# Designing an antibody Fv against a Paraburkholderia surface-adhesin E family protein

Target sequence: MFRKIGLAAALLGSLAIAHASNWQLIATPNSGDIEIDLSSVSRSGSLVKIWLRRVYPNGFNDGSFAKPVSIRQVRWIIDCQRRSVAQGEIVLYDMQHEILFQTRGAPNDFEDVTPDSTGEAIADRLCKQ

Starting Fv, each chain numbered sequentially: VH: EVQLVESGGGLVQPGGSLRLSCAASGYTFTNYAINWVRQAPGKGLEWVGWINILYGLIIYAADFKRRFTFSLDTSKSTAYLQMNSLRAEDTAVYYCAKIYYPLFDFSYAMGVWGQGTLVTVSS VL: DIQMTQSPSSLSASVGDRVTITCSASQDIDIQLNWYQQKPGKAPKVLIYFADELASGVPSRFSGSGSGTDFTLTISSLQPEDFATYYCQQFSSEYWTFGQGTKVEIK

The two are predicted to dock like this:
């Protein structure tokens, strides 16, 4: 089930000016680039929230959808004290940049960051600040 | 520690039915897919299918579509494989395996496996 | 379904040898291929995903390569714990398939 969000009201405010994304390349595994949006960082107590994405330049066929996935975008919620992460909203895009799938994820379901992973490196970078 | 434990295997006659269980612990059950893979004695691995809990999708390998059904009890963090109309060639060790769904890695590797449960179909 | 053919079906090797196992897909699967190791009486263990990415905790003597239809698993210096059966597995279509396996035995 795809949700379309009407943006007309959002475009009328000053929101567009503050919302230029700042995607930064973190890693280039053969399977697809990993990027974080540094403009999306929000901090509250021990929690850090940020948008991350995986970019699949040739498309990724996971068998769940009729079309290849070009981008998997995830709202990451990092508990820096416990070194754990939850997945907030998840958005999958096709090769034409149309939404294939979107879900709220599981924003209260934290799991320990895997040692020696790209995810640990991202968490360590964000938790230092 | 992430663990998967299969149970429910045993001896069953041809044409019979059996339900296997896969009890999961040590991770958030609803965030990941569960695969079923079987291995006949002395043979290779054969994918039976998967249930992707996060997406709400089920895929069966073509040979099993009509006879095998996947289900879940999320309150018990348990996946089930219902097998009907069993045949001698269904004799195998049945594994469940958690798909590796790291937050940013769509590898679809089966990263954690149970110990397997033996199903024997014979008279 | 995409057929995966491994070669050889079995091989004998000594500790310290370089071992190469191949896997051929019946159609282009890009890099959507995993490698697993299975020891007798045990469940499989993932070694490599996306053709060449080493799984966490897997020794660096294991490596993978290839794209399209032809893939290779290499063990640069065989160790006693590496005697096992190795499987490739594609995830490019909605129906996943394994190769038939390659048994690596001590010489």
């Amino acid at each position: 089930m795809f949700r379309k969000i009407g943006l007309a009201a959002a475009l009328l405010g000053s929101l567009a000016i503050a919302h230029a994304s700042n995607w930064q390349l973190i890693a280039t595994p053969n399977s697809g680039d990993i990027e974080i949006d540094l403009s999306s960082v929000s901090r509250s107590g021990s929690l850090v929230k940020i948008w991350l994405r995986r970019v699949y330049p040739n498309g990724f066929n996971d068998g769940s959808f009729a079309k290849p996935v070009s981008i998997r975008q995830v709202r990451w919620i990092i508990d820096c004290q416990r070194r754990s992460v939850a997945q907030g909203e998840i958005v999958l895009y096709d090769m034409q940049h149309e939404i294939l799938f979107q879900t709220r994820g599981a924003p209260n379901d934290f799991e320990d960051v895997t040692p020696d992973s790209t995810g640990e490196a991202i968490a360590d970078r964000l938790c230092k600040q | 520690e992430v663990q998967l434990v299969e149970s429910g295997g045993g001896l069953v006659q041809p044409g019979g039915s059996l339900r296997l269980s896969c009890a999961a612990s040590g991770y958030t059950f609803t965030n990941y897919a569960i695969n079923w893979v079987r291995q006949a004695p002395g043979k290779g691995l054969e994918w039976v299918g998967w249930i992707n809990i996060l997406y709400g999708l089920i895929i069966y390998a073509a040979d099993f579509k009509r006879r095998f059904t996947f289900s879940l009890d999320t309150s018990k963090s348990t996946a089930y494989l219902q097998m009907n109309s069993l045949r001698a060639e269904d004799t195998a060790v049945y594994y469940c395996a958690k798909i590796y769904y790291p937050l940013f890695d769509f590898s679809y590797a089966m990263g954690v496996w149970g110990q397997g449960t033996l199903v024997t179909v014979s008279s | 379904d995409i057929q995966m053919t491994q070669s050889p079906s079995s091989l004998s090797a000594s500790v310290g040898d370089r071992v190469t196992i191949t896997c051929s897909a019946s159609q282009d699967i890009d890099i959507q291929l995993n490698w697993y190791q299975q020891k007798p009486g045990k469940a499989p263990k993932v070694l490599i995903y996306f053709a060449d990415e080493l799984a966490s905790g897997v020794p660096s003597r294991f490596s993978g390569s290839g794209s399209g239809t032809d893939f290779t698993l290499t063990i640069s210096s065989l160790q006693p714990e590496d005697f096992a059966t190795y499987y490739c597995q594609q995830f490019s279509s909605e129906y996943w398939t394994f190769g038939q396996g390659t048994k690596v035995e001590i010489k």

Nothing here is measured: all structures and effects on binding are computed predictions.

## Mutant 1

What does heavy-chain D105→L with light-chain D30→P/S92→V/S93→F do?

It is predicted to be deleterious, so the starting design remains the running best. Heavy-chain D105, in CDR-H3, forms a salt bridge with target R54 that leucine cannot make. The mutant has no reliable pose, leaving the cause uncertain.

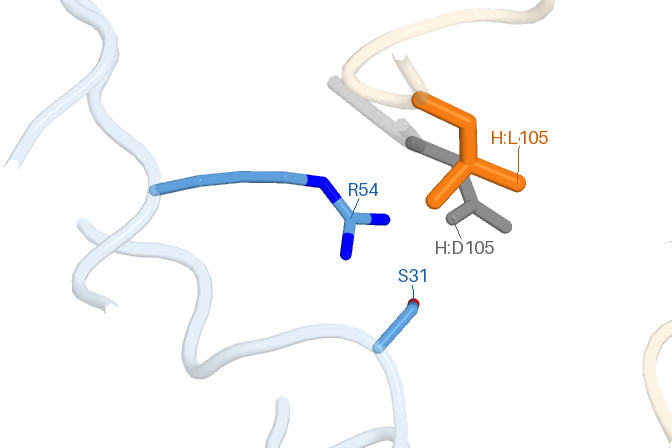
Heavy-chain D105→L near target S31 and R54, with the old side chain gray, the new one orange and target residues blue. Throughout, dashed lines are the polar contacts of just the one model drawn; a bond that most other predictions lack is treated as absent in the text.

## Mutant 2

How does heavy-chain L57→D/L103→I with light-chain I31→M/D52→E fare?

It is predicted to be neutral and is not kept. Heavy-chain D57 trades packing for a hydrogen bond to target S64, and I103 stays against target W76 while reaching V85. Both light-chain replacements keep their partners, suggesting tolerance for similar chemistry.

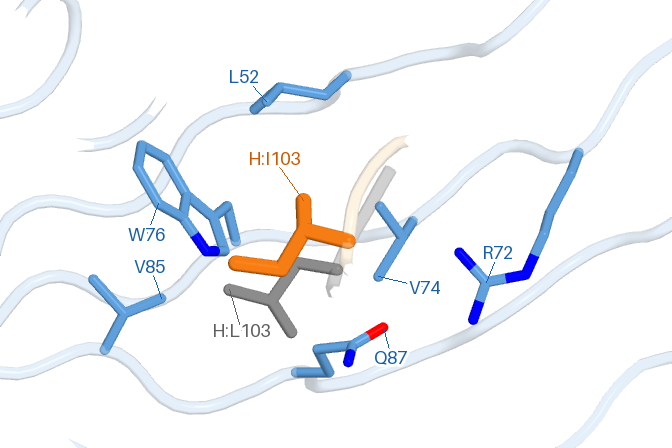
Heavy-chain L103→I with target V74, W76 and V85.

## Mutant 3

What follows from heavy-chain Y55→W/P102→V/Y108→E with light-chain D30→S?

The modelled interaction gets much weaker, and no dependable pose emerges. In the running best, heavy-chain Y55 (CDR-H2) lies against target S64, F65 and F101, and Y108 (CDR-H3) hydrogen-bonds to target D62. Tryptophan may crowd the first site, and glutamate may repel that aspartate.

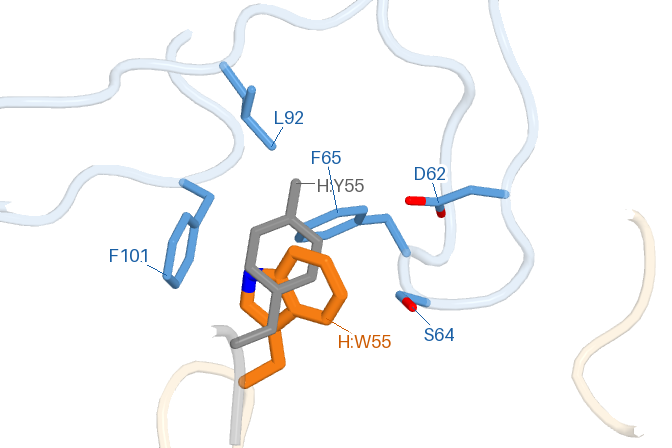
Heavy-chain Y55→W with target S64, F65 and F101.

## Mutant 4

Does heavy-chain Y32→I with light-chain D30→T change the ranking?

It ranks better and becomes the running best. Neither new CDR1 residue holds a steady contact, so the benefit may be indirect: heavy-chain T30 gains packing with target N108, L54 with target I90, and Y55 now hydrogen-bonds to target D62.

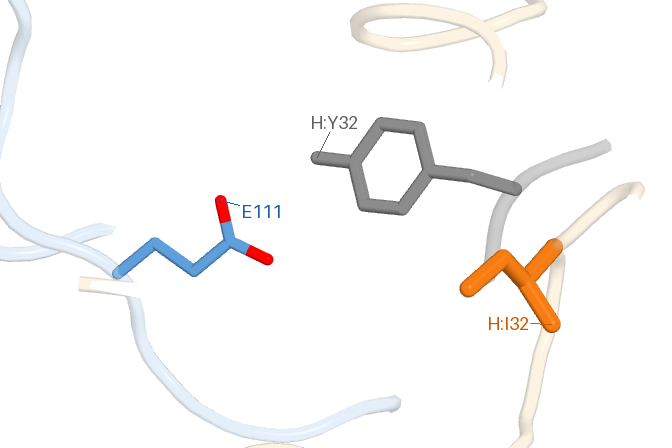
Heavy-chain Y32→I near target E111.

## Mutant 5

What about heavy-chain T30→N/N31→Q, in CDR-H1?

The pair is predicted to be harmless but no improvement, and is dropped. The new amides hydrogen-bond to the target backbone at P107, Q87 and G88. Such bonds may merely replace those made with water.

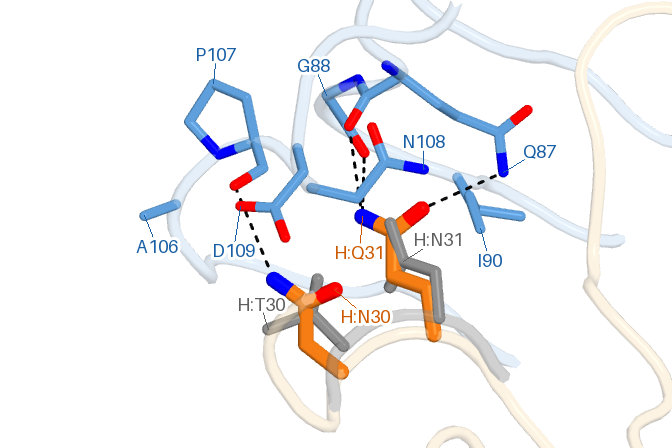
Heavy-chain T30→N/N31→Q with target Q87, G88, P107 and N108.

## Mutant 6

How does heavy-chain Y55→A/P102→Y with light-chain Q32→N/D52→N rank?

It ranks far worse, without a trustworthy pose. Alanine cannot reproduce heavy-chain Y55's aromatic packing or its bond to target D62. Shortening light-chain Q32, which bonds to the target's N61 backbone, may add to the damage.

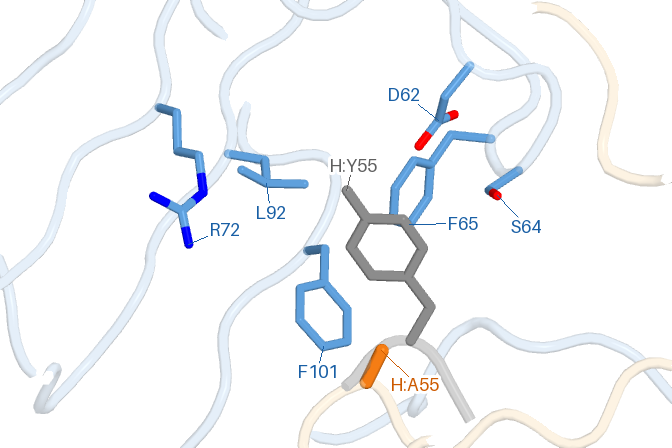
Heavy-chain Y55→A with target D62, F65 and F101.

## Mutant 7

What is expected of heavy-chain Y55→F/Y101→D with light-chain E53→S/S93→G?

It is expected to hurt. Heavy-chain F55 still meets target F65 and F101 but, lacking a hydroxyl, loses the D62 bond, along with S64 and L92 packing. Light-chain S53 gives up the glutamate's bonds to target N30 and S31. Either loss could matter.

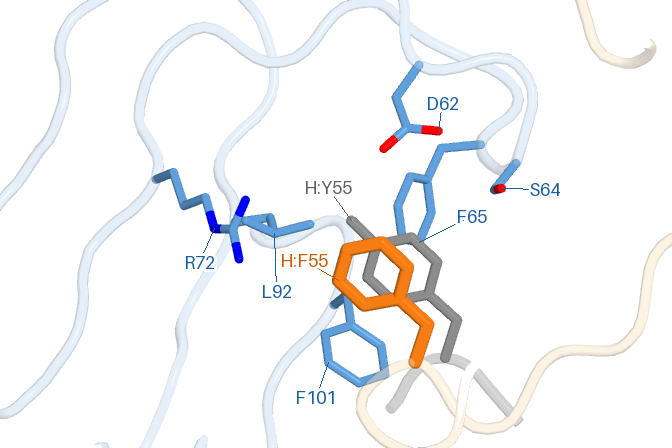
Heavy-chain Y55→F with target D62, F65, L92 and F101.

## Mutant 8

Where does heavy-chain Y101→W/F104→L/Y108→G with light-chain F50→L lead?

The modelled interaction becomes much weaker. The pose shifts, with heavy-chain L104 still against target L52 and W76, and W101 reaching target R72. However, heavy-chain G108 loses target F60 and D62, and light-chain L50 only grazes F60, which plausibly needs aromatic neighbours.

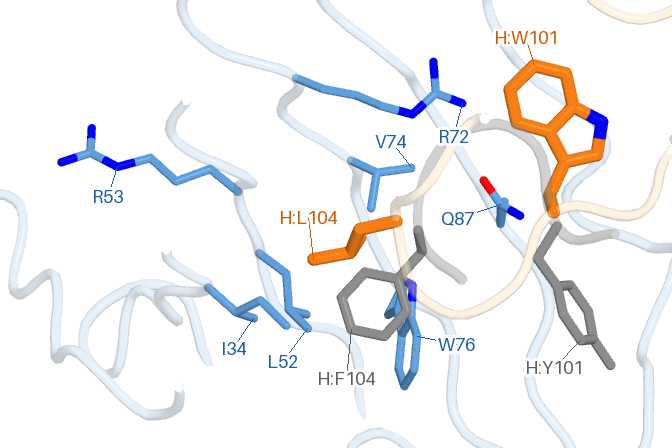
Heavy-chain F104→L/Y101→W with target L52, R72 and W76.

## Mutant 9

What happens with heavy-chain F106→L and light-chain F50→E/E53→D/F91→Q?

The set is predicted to be strongly deleterious. Heavy-chain L106 packs against target R54, Y56 and R72, but light-chain positions 50 and 91 both let go of target F60, and D53 loses its hydrogen bonds. Polar side chains seem poor substitutes for the rings around F60.

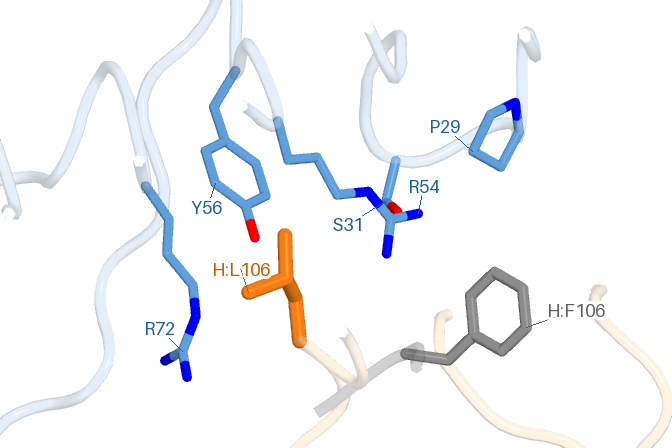
Heavy-chain F106→L with target R54, Y56 and R72.

## Mutant 10

What does heavy-chain P102→T/D105→N with light-chain D52→N/S92→N do?

It is predicted to be beneficial and becomes the running best. The heavy-chain backbone at 101 and 102 now hydrogen-bonds to target Q87, perhaps because replacing proline frees the loop and supplies an NH. Heavy-chain D105 was by now only brushing target R54, so its charge may be expendable, and light-chain N52 keeps the bond to target N30. No single mutation can be credited.

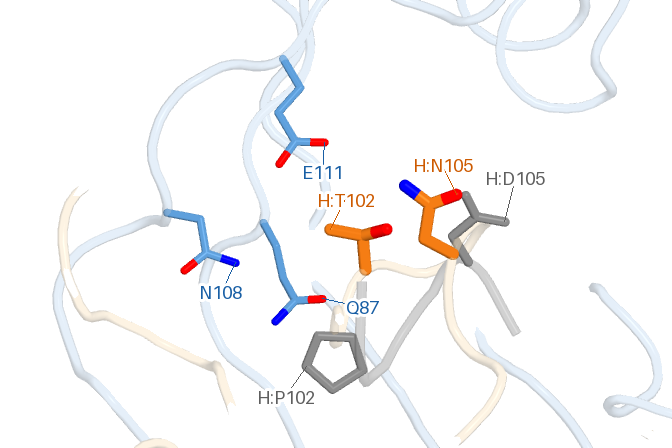
Heavy-chain P102→T/D105→N with target Q87 and E111, the old binder overlaid on the new pose.

## Mutant 11

How does heavy-chain L103→A with light-chain I31→G compare?

It ranks about the same and is not adopted. Heavy-chain position 103 largely gives up target L52, R54, V74 and W76, while light-chain position 31 releases target N30. The contacts do not explain why these losses cost so little.

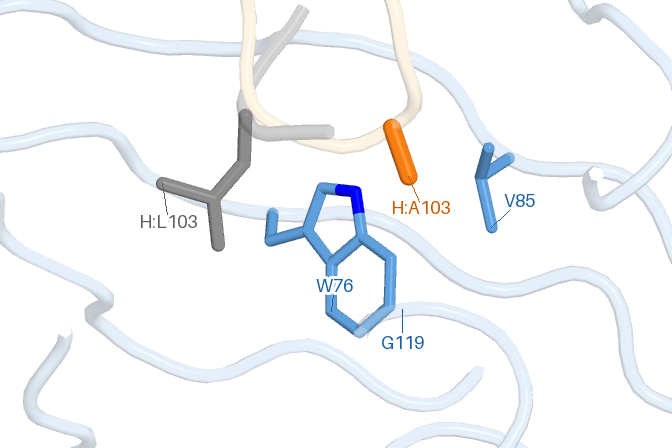
Heavy-chain L103→A near target W76, the old binder overlaid on the new pose.

## Mutant 12

What comes of heavy-chain L54→I/Y55→N/Y100→H/F104→S?

It is expected to hurt badly. Heavy-chain F104 sits against target strand residues L52 and W76 and helix residues T118, G119 and I122; small, polar serine loses them all. Heavy-chain I54 and N55 retain only target F101. A new bond from heavy-chain H100 to target E111 apparently cannot compensate.

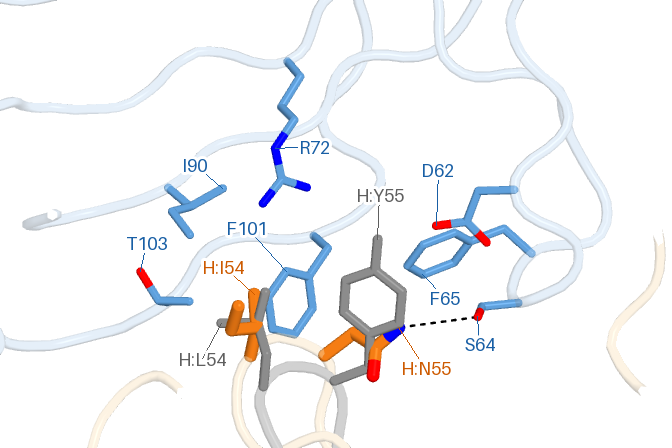
Heavy-chain L54→I/Y55→N with target D62, F65, I90 and F101.

## Mutant 13

What is the effect of heavy-chain L57→V with light-chain Q32→N?

The pair is predicted to be very harmful. Light-chain N32 keeps target F60 but seems too short to bond to the N61 backbone. Heavy-chain L57 has little contact to lose, though nearby Y55 drops its bond to target D62.

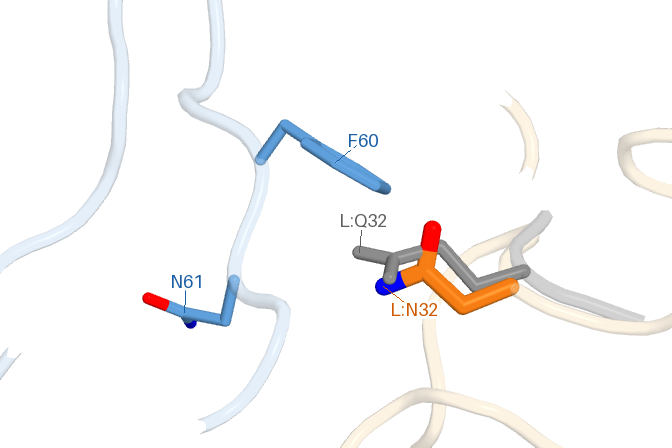
Light-chain Q32→N with target F60 and N61.

## Mutant 14

And heavy-chain N31→V/Y55→F?

This mutant ranks worse. Heavy-chain F55 again misses target D62, S64 and L92, supporting a role for the hydroxyl. Yet heavy-chain V31 also leaves target N108, and T28 loses its bonds to target D109, so blame may be shared.

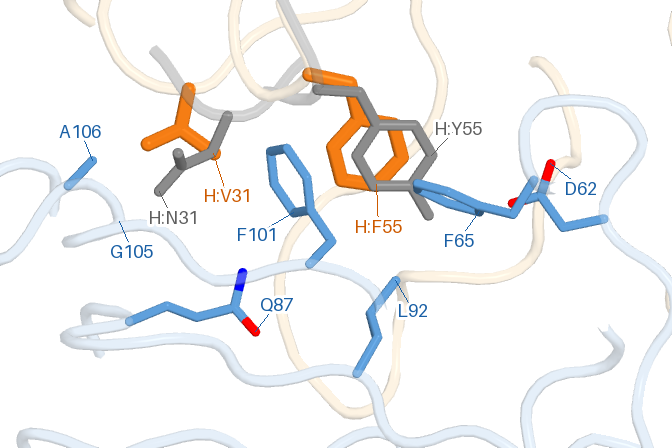
Heavy-chain N31→V/Y55→F with target D62, F65 and F101.

## Mutant 15

How does heavy-chain L54→I/F104→N with light-chain E53→D/N92→K perform?

The modelled interaction weakens sharply. Heavy-chain N104 leaves the hydrophobic patch around target W76 for T114, and I54 loses target F101. Light-chain D53 keeps its hydrogen bonds this time, making the missing ring a likelier cause.

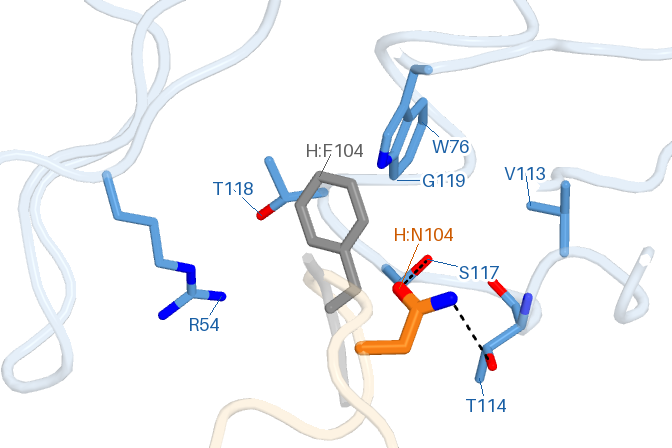
Heavy-chain F104→N with target W76, T114 and T118.

## Mutant 16

What does heavy-chain T30→I/N31→K/Y108→I with light-chain N92→D bring?

It is predicted to be highly deleterious. Heavy-chain K31 gains a bond to the target's Q87 backbone. Heavy-chain I108 still packs against target F60 and D62, but neither it nor Y55 hydrogen-bonds to D62, suggesting that packing alone is insufficient there.

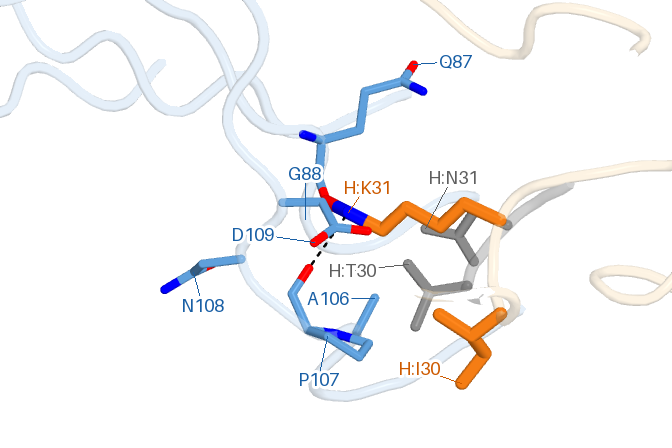
Heavy-chain T30→I/N31→K with target Q87, A106 and N108.

## Mutant 17

Where does heavy-chain Y55→H/F104→R/Y108→S with light-chain I31→L rank?

It ranks far worse and yields no credible pose. Histidine and serine probably cannot match the tyrosines' reach and packing around target D62, while arginine brings charge to the hydrophobic site at target W76.

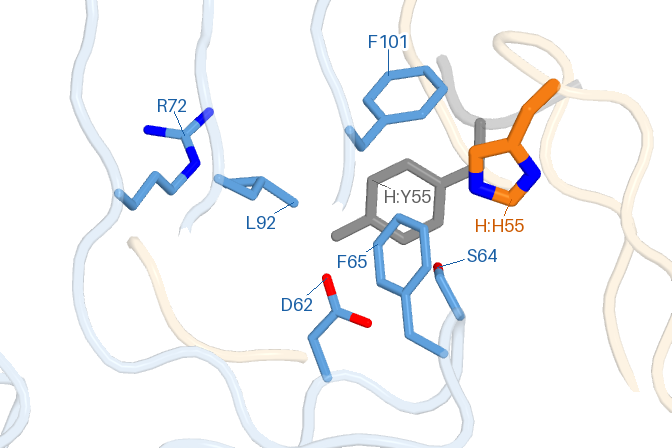
Heavy-chain Y55→H with target D62, F65 and F101.

## What the predictions favor

Mutant 10 is the overall best, carrying heavy-chain Y32→I/P102→T/D105→N and light-chain D30→T/D52→N/S92→N. It ranks far better than the start, with moderate confidence in its predicted interface.

Final sequence: VH: EVQLVESGGGLVQPGGSLRLSCAASGYTFTNIAINWVRQAPGKGLEWVGWINILYGLIIYAADFKRRFTFSLDTSKSTAYLQMNSLRAEDTAVYYCAKIYYTLFNFSYAMGVWGQGTLVTVSS VL: DIQMTQSPSSLSASVGDRVTITCSASQDITIQLNWYQQKPGKAPKVLIYFANELASGVPSRFSGSGSGTDFTLTISSLQPEDFATYYCQQFNSEYWTFGQGTKVEIK

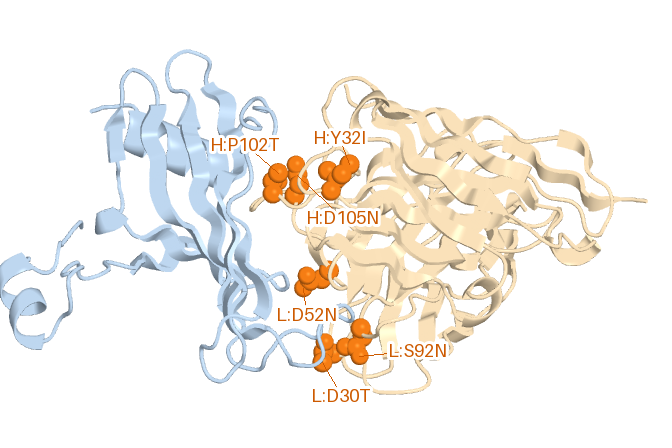
The final complex, with the target pale blue, the binder pale orange and side chains that differ from the start as orange spheres.

The predictions favor aromatic anchors: heavy-chain F104 against target L52, W76 and the adjoining helix, Y55 against target F65 and F101, and heavy-chain F106 and Y108 with light-chain F50 and F91 around target F60. Tyrosine suits heavy-chain 55 and 108, apparently because it both packs and hydrogen-bonds to target D62.

Polar partners suit the target's loops: light-chain Q32 for the N61 backbone, light-chain N52 and E53 for N30 and S31, and heavy-chain T28 for D109. The CDR-H3 backbone also bonds to target Q87, while heavy-chain L103 and light-chain I31 appear to tolerate change.

Since mutations always come in groups, individual roles remain inferences. The pattern argues against shortening light-chain Q32, removing the anchoring tyrosines' hydroxyls, or replacing the interface rings with small or polar side chains.